# Side-chain swaps in a minibinder against a bacterial HEPN domain-containing protein

The target is a bacterial HEPN domain-containing protein.

Target sequence: MSPHTYQQWLAVAKQRASDAEAISKHQPQSVGSVYLAGYAIECSLKALLHRQGRPFPQHGNEGHNLKGLWEASGFRLCDLQDTKGIQTFFLQEWNTAWRYETTIPSNPGLAIADLMQGAKLLTGKIQTAVRRRPKRR

Starting binder sequence: ETEAEVKEVARYLTPEERAAFREYLRKYREYKASGEDPGARNWYFNRVEFFVEKARRRKEEAEAKKKKKKQ

Modelled complex:
Amino acid sequence: MSPHTYQQWLAVAKQRASDAEAISKHQPQSVGSVYLAGYAIECSLKALLHRQGRPFPQHGNEGHNLKGLWEASGFRLCDLQDTKGIQTFFLQEWNTAWRYETTIPSNPGLAIADLMQGAKLLTGKIQTAVRRRPKRR
Amino acid sequence: ETEAEVKEVARYLTPEERAAFREYLRKYREYKASGEDPGARNWYFNRVEFFVEKARRRKEEAEAKKKKKKQ
């Protein structure tokens, strides 16, 4: 059953982040950790969209499109402090097919540990935005 | 991609951002010219575009603030 409230989406996001961190500590080179971290980002963005009252796809390939969810939330990629590209690569390239991979497809040499840090920065930024009160314009 | 265009982008970037932007641009030009690795070319293109868009946004924000202060 899909989450119904932004708090439920946020709880799922935090659990996926905790799961990813646990794997990363034990297996630092695991693609599985960054695969789960992608769901932490996705669910954080869905929490934000839900709190904003904005529609988003809950199912199918578009529900897993991190860049699309990021932009639908009102963010732009260029808003990130991301000189290394660890956050933007994650938003642009993460997808559910990573569940079938032992290495990251088309990886330009970004370390798994750096991508885990990128996910942490992204989820932190998104979850901070979730906690802010919506502004009226 | 003229040097004037690169300087305009750099004007709105921090020193750290400028250094990264110029290195990404150098790499993009290398992979574009060689044609050997389309994935790397696309990666470096996206990195260059990240900084171009960041600079464009900062320029627009600066210009909007100047117009508000004059009004």

All structures and binding effects here come from computation rather than measurement.

## F to I at position 50, R to L at position 57

This pair of swaps is a predicted loss for binding against the starting design. Binder F50 rests against target L77, C78 and D82, while the smaller I50 trades D82 for T88. Binder L57 removes a like-charge pairing with target R76, but also the packing there. Lost packing may outweigh the charge relief and a new hydrogen bond from binder E16 to target T83. The starting design remains the running best.

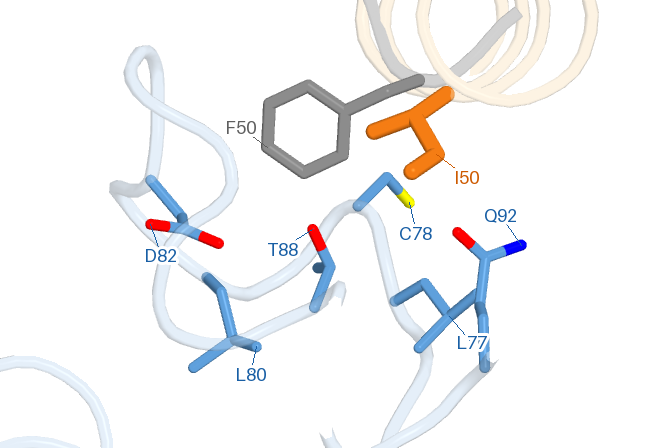
F to I at position 50 near target L77, C78, D82 and T88, with the old side chain gray, the new one orange and target residues blue. Each close-up shows one of several predicted models, with close polar atoms joined by dashes; a bond that most other predictions lack is treated as absent in the text.

## R to L at position 47, F to Q at position 51

Predicted binding after these swaps is much weaker. In the running best, binder R47 hydrogen-bonds to target T88 and the backbone of D82 and T83, while binder F51 lies against T83. The variant has no reliable bound structure, plausibly because leucine cannot make those bonds and glutamine offers less nonpolar surface.

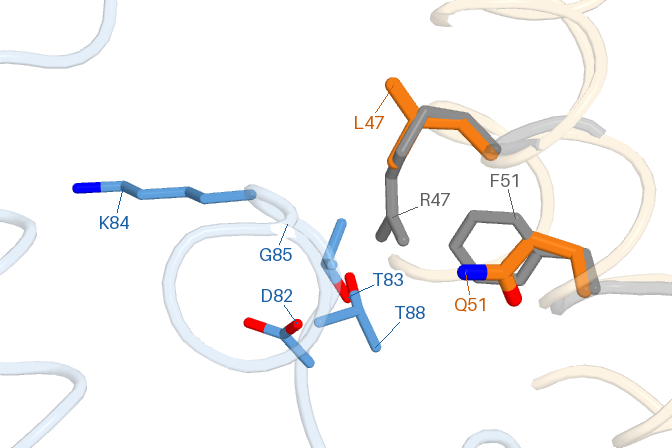
R to L at position 47 and F to Q at position 51, overlaid on the earlier pose near target D82, T83 and T88.

## R to Y at position 47, F to W at position 50

Once these swaps are made, the modeled interaction is severely undermined. The binder cannot be placed with confidence. Tyrosine probably cannot reproduce the several hydrogen bonds of binder R47, and tryptophan may crowd target L77, C78 and D82.

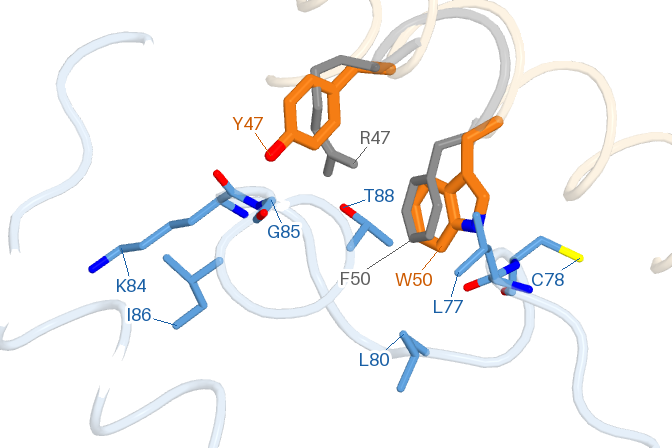
R to Y at position 47 and F to W at position 50, overlaid on the earlier pose near target L77, C78 and T88.

## Y to R at position 24, W to F at position 43

Modeling suggests that this variant loses a great deal of affinity. Binder Y24 originally hydrogen-bonds to the backbone of target T83, and binder W43 covers target G85, F89 and P108. With no dependable pose for the variant, the blame cannot be assigned to either swap.

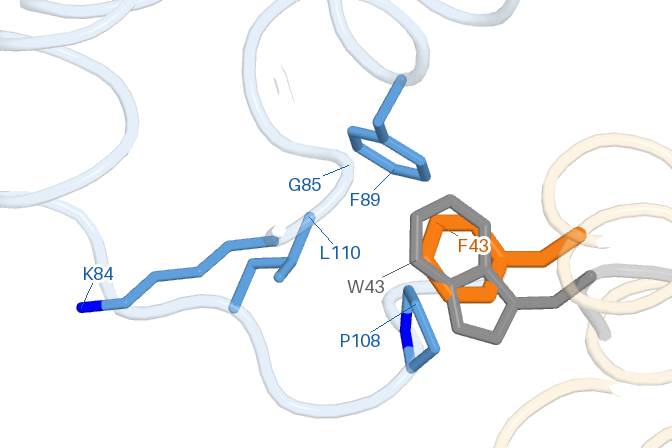
W to F at position 43 beside target G85, F89 and P108.

## K to A at position 54, R to E at position 57

Together, these swaps are a large predicted loss for binding. Binder K54 hydrogen-bonds to the backbone of target C78 and L80, which an alanine side chain cannot do. Binder E57 could in principle complement target R76, but no trustworthy complex emerges to show it.

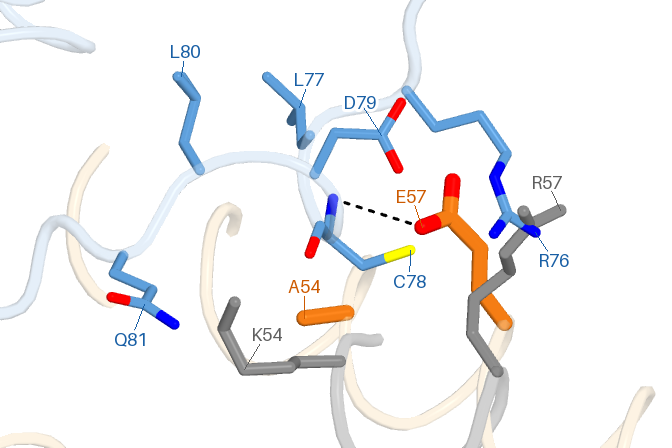
K to A at position 54 and R to E at position 57 near target R76, C78 and L80.

## K to R at position 54, R to K at position 56

Computed binding after this exchange is far weaker. Both charges are conserved, including the one at binder position 56 near target R76, yet the binding mode becomes uncertain. The backbone bonds made by binder K54 may depend on lysine's particular shape and reach.

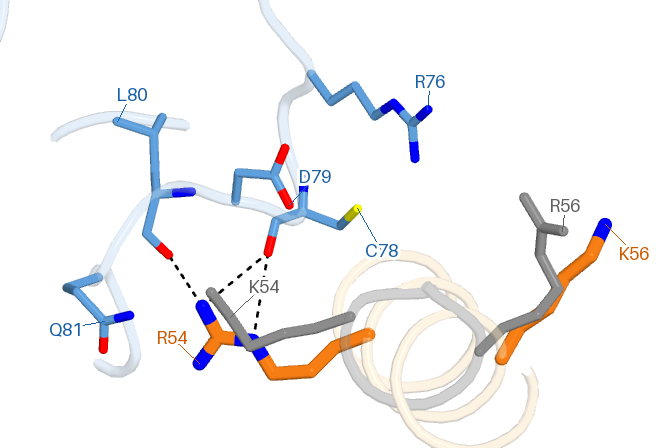
K to R at position 54 and R to K at position 56 near target R76, C78 and L80.

## Y to T at position 24, R to W at position 57

With both swaps in place, the predicted interaction is badly undermined. Threonine is probably too short to reach the target T83 backbone as binder Y24 does, and tryptophan brings a rigid ring where binder R57 lies along target R76. The variant's own contacts are unresolved.

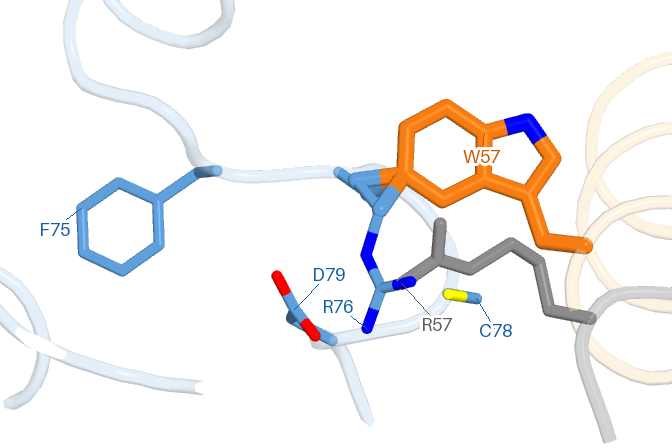
R to W at position 57 beside target R76, C78 and D79.

## E to Q at position 17, R to D at position 57

Modeling suggests that the binder loses affinity with these swaps. Binder position 17 only grazes target Q81 and T83, before and after. Binder D57 replaces the like-charge pairing with a salt bridge to target R76, and binder N46 gains contact with target Q92. These changes look favorable and do not explain the loss.

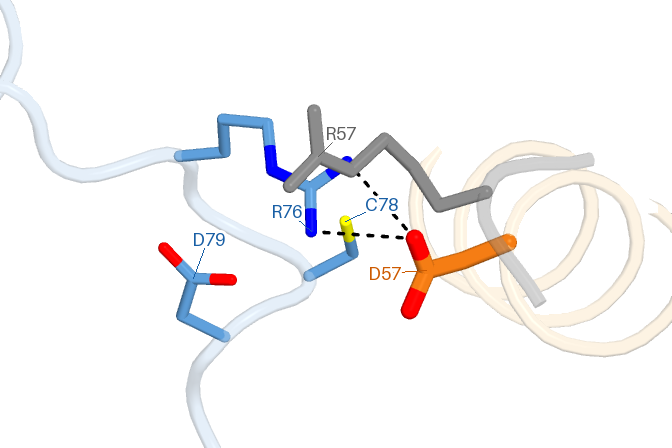
R to D at position 57 beside target R76, C78 and D79.

## E to Q at position 17, E to L at position 53

This combination amounts to a heavy loss for predicted binding. Binder E17 is peripheral, whereas binder E53 sits against target C78. The variant finds no convincing pose, perhaps because removing negative charge suits the neighborhood of target R76 poorly.

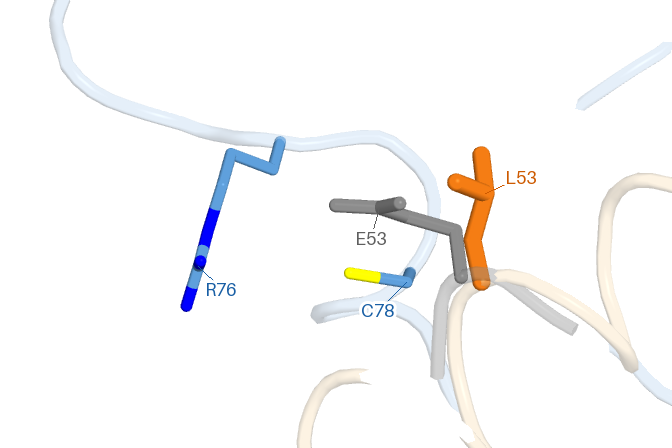
E to L at position 53 beside target R76 and C78.

## E to M at position 17, R to E at position 58

Binding after these swaps is expected to be weaker. Binder M17 skims target Q81 and T83 just as E17 does, and binder E58 gives up the faint contact of R58 with target Q81. Such small differences leave the result largely unexplained.

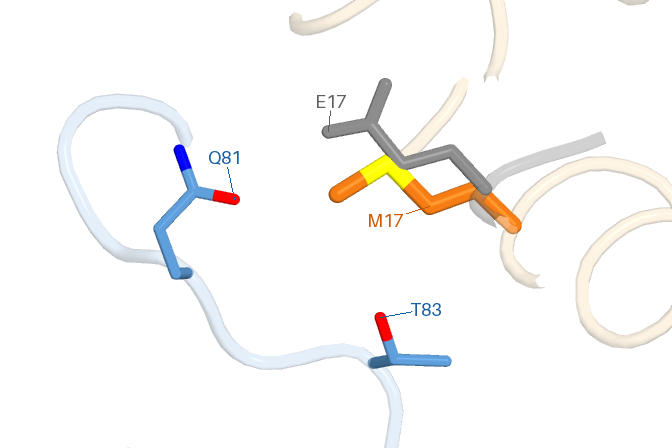
E to M at position 17 near target Q81 and T83.

## E to Q at position 17, F to P at position 50

Once this pair is introduced, the computed interaction is greatly weakened. No credible bound arrangement remains. Proline removes the ring that meets target L77, C78 and D82 and, lacking a backbone NH, may also distort the binder's third helix.

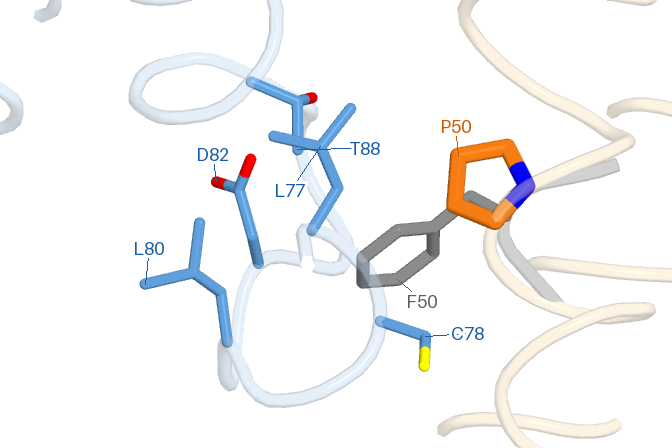
F to P at position 50, overlaid on the earlier pose near target L77, C78 and D82.

## Y to H at position 24, R to Q at position 47

Modeling points to a steep drop in affinity for this variant. Binder Y24 and R47 both hydrogen-bond to the target backbone at T83. Their replacements are polar but shorter and may not reach it, although the pose is too uncertain to tell.

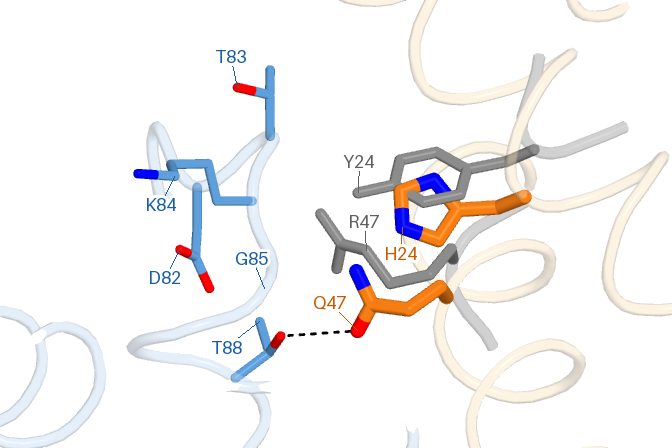
Y to H at position 24 and R to Q at position 47 near target D82, T83 and T88.

## Y to E at position 24, F to Q at position 51

These swaps are a major predicted loss for binding. Both remove aromatic binder residues that meet target T83, one by hydrogen bonding and one by packing, so that loop may lose its support. The variant cannot be reliably positioned, and the starting design is still the running best.

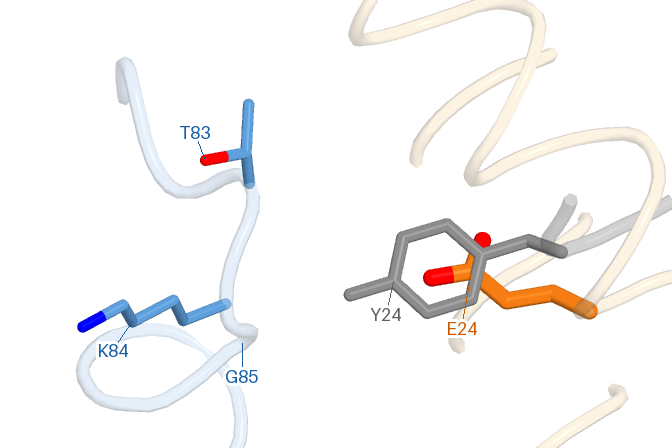
Y to E at position 24 beside target T83, K84 and G85.

## N to R at position 42, W to F at position 43

Predicted binding after these swaps is stronger. Binder N42 has no lasting target contact, whereas the longer, positive R42 forms a salt bridge with target E93. Binder F43 keeps the packing against target F89 and P108 and exchanges G85 for L110, while binder N46 picks up target Q92.

The new charge pair and the shifted nonpolar packing could both contribute. Since F43 is tolerated here, the earlier loss with it may owe more to R at binder position 24. Both swaps carry forward into the new running best.

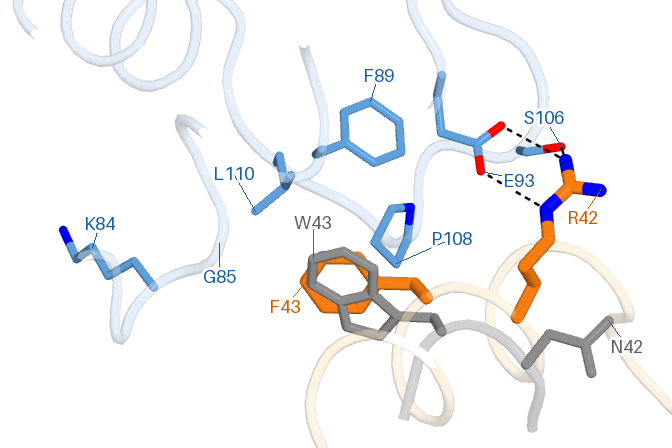
N to R at position 42 and W to F at position 43 near target F89, E93, P108 and L110.

## F to R at position 45, F to Y at position 50

Once these swaps are made, the modeled interaction is strengthened. Binder Y50 keeps the ring against target L77, C78 and D82, loses contact with T88, and adds hydrogen bonds to the backbone of L80 and D82. Its hydroxyl appears well suited to a loop whose backbone has polar groups available.

Binder position 45 makes no steady target contact as either residue, though an indirect effect is possible. Binder E53 also gains a salt bridge with target R76. This variant becomes the running best, with both swaps kept.

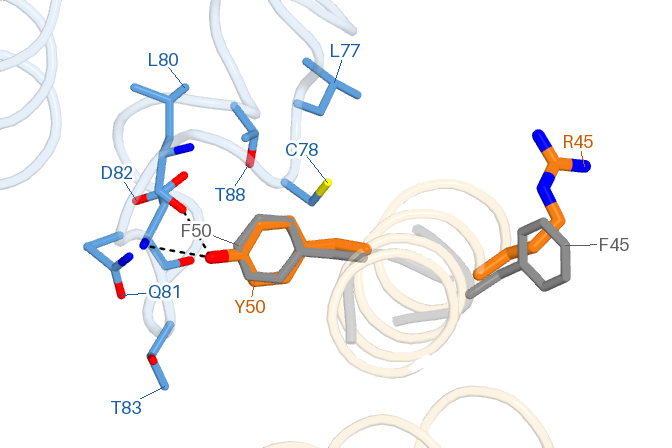
F to R at position 45 and F to Y at position 50, with target L77, C78, L80 and D82.

## Y to W at position 24, Y to W at position 44

Modeling suggests that the two tryptophans cost the binder much of its affinity. In the running best, binder Y24 bonds to the backbone of target T83 and K84, and binder Y44 leans on target P108. The lost hydroxyl or the added bulk may explain why no well-defined complex results.

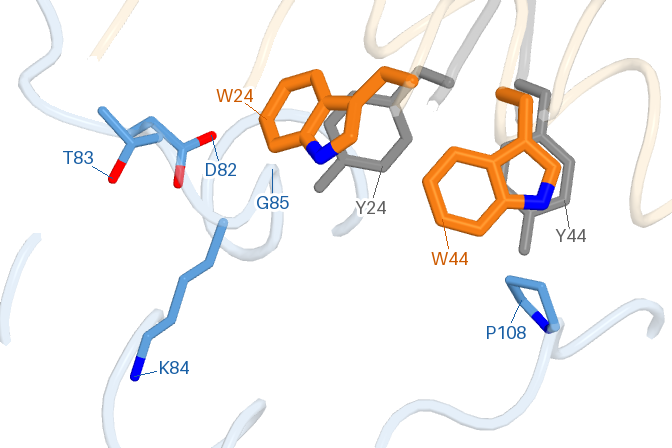
Y to W at positions 24 and 44 near target T83, K84 and P108.

## R to Q at position 42, N to H at position 46

This variant is a predicted loss for binding. Binder Q42 and H46 both hydrogen-bond to target E93, and H46 maintains the contact with target Q92. However, binder R42's salt bridge with E93 and hydrogen bond to target S106 are gone, suggesting that neutral partners serve this acidic site less well.

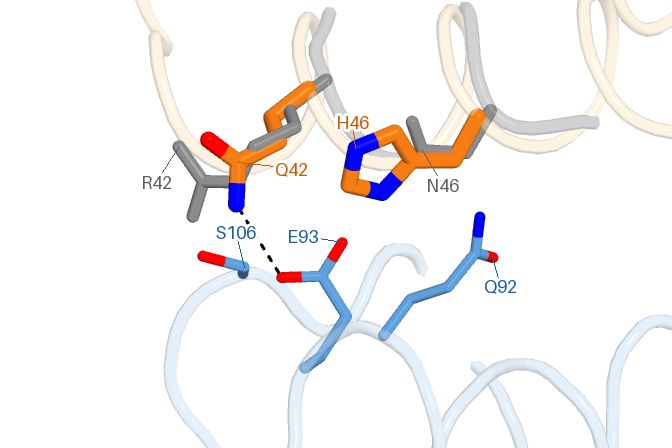
R to Q at position 42 and N to H at position 46 near target Q92, E93 and S106.

## A to W at position 20, N to Y at position 46

Computed binding after these swaps is weaker. Binder W20 turns a glancing contact into packing against target T83 and K84, binder Y46 stays on target Q92, and binder R47 gains a salt bridge with target D82. Meanwhile, binder R42 loses its packing on target E93 and its bond to S106, and binder K54 loses its bond to the target C78 backbone. The larger rings may nudge established contacts out of place.

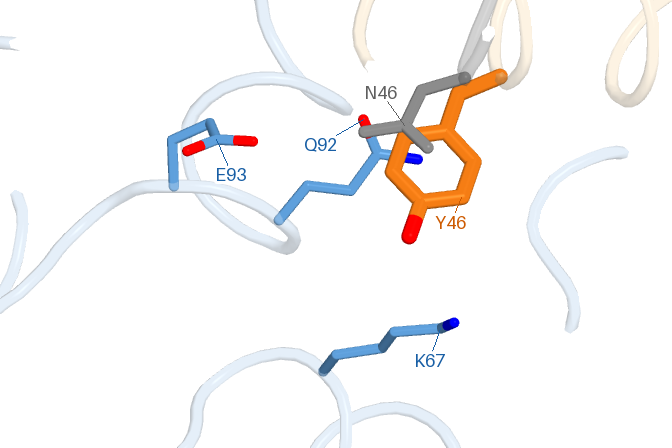
N to Y at position 46 near target K67, Q92 and E93.

## Y to H at position 24, F to W at position 43

With these swaps made, the predicted interaction is undermined. Binder H24 merely brushes target T83, giving up the backbone bonds to T83 and K84. Binder W43 retains the contacts of F43 and adds target G85, while binder R42 loses packing on target E93. The missing hydrogen bonds are a likely cause, consistent with every other replacement of Y24, although none is tested alone.

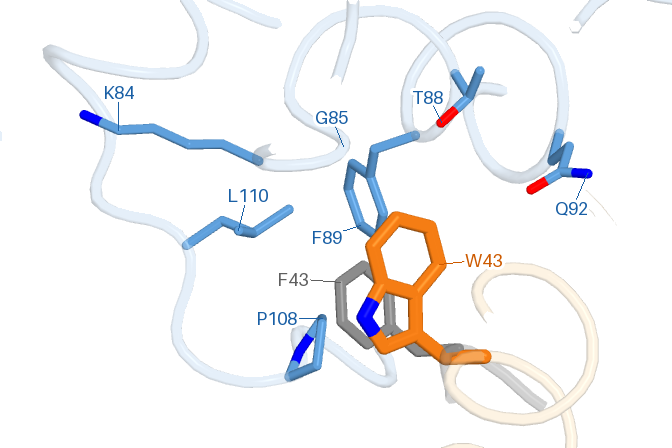
F to W at position 43 beside target G85, F89, P108 and L110.

## The resulting design

The overall best combines N to R at position 42, W to F at position 43, F to R at position 45 and F to Y at position 50. It is predicted to bind far better than the starting design, with a confidently modeled interface.

Final binder sequence: ETEAEVKEVARYLTPEERAAFREYLRKYREYKASGEDPGARRFYRNRVEYFVEKARRRKEEAEAKKKKKKQ

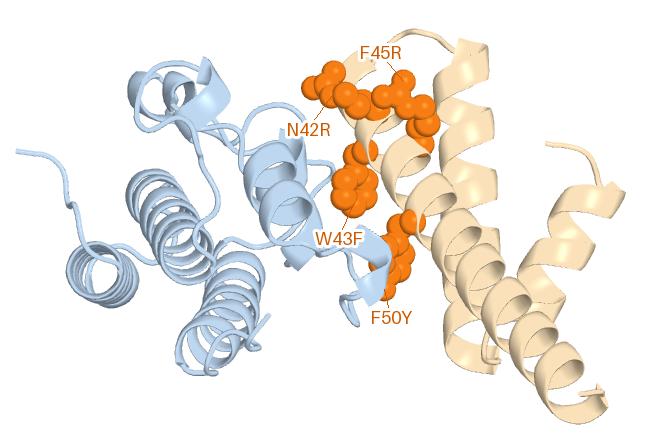
The whole final complex, with the target pale blue, the binder pale orange and side chains that differ from the start as orange spheres.

## What this target wants from a binder

The predictions favor side chains that hydrogen-bond to the target backbone from C78 to K84. On the binder, these are Y24 from the second helix and R47, Y50 and K54 from the third. They also favor a positive R42 facing target E93, and modest aromatic rings for packing: binder F43 against target F89, P108 and L110, Y44 against P108, and F51 against T83. Near target R76, they favor keeping the acidic binder E53 and also R57, which despite its like charge forms a salt bridge with target D79 in the final design.

The predictions disfavor shortening the backbone-binding side chains, neutralizing binder R42, placing proline at position 50, and adding tryptophans around the interface. Extra contacts do not reliably improve predicted binding, especially when existing hydrogen bonds are lost. Because every variant carries two swaps, these preferences for individual positions remain inferences.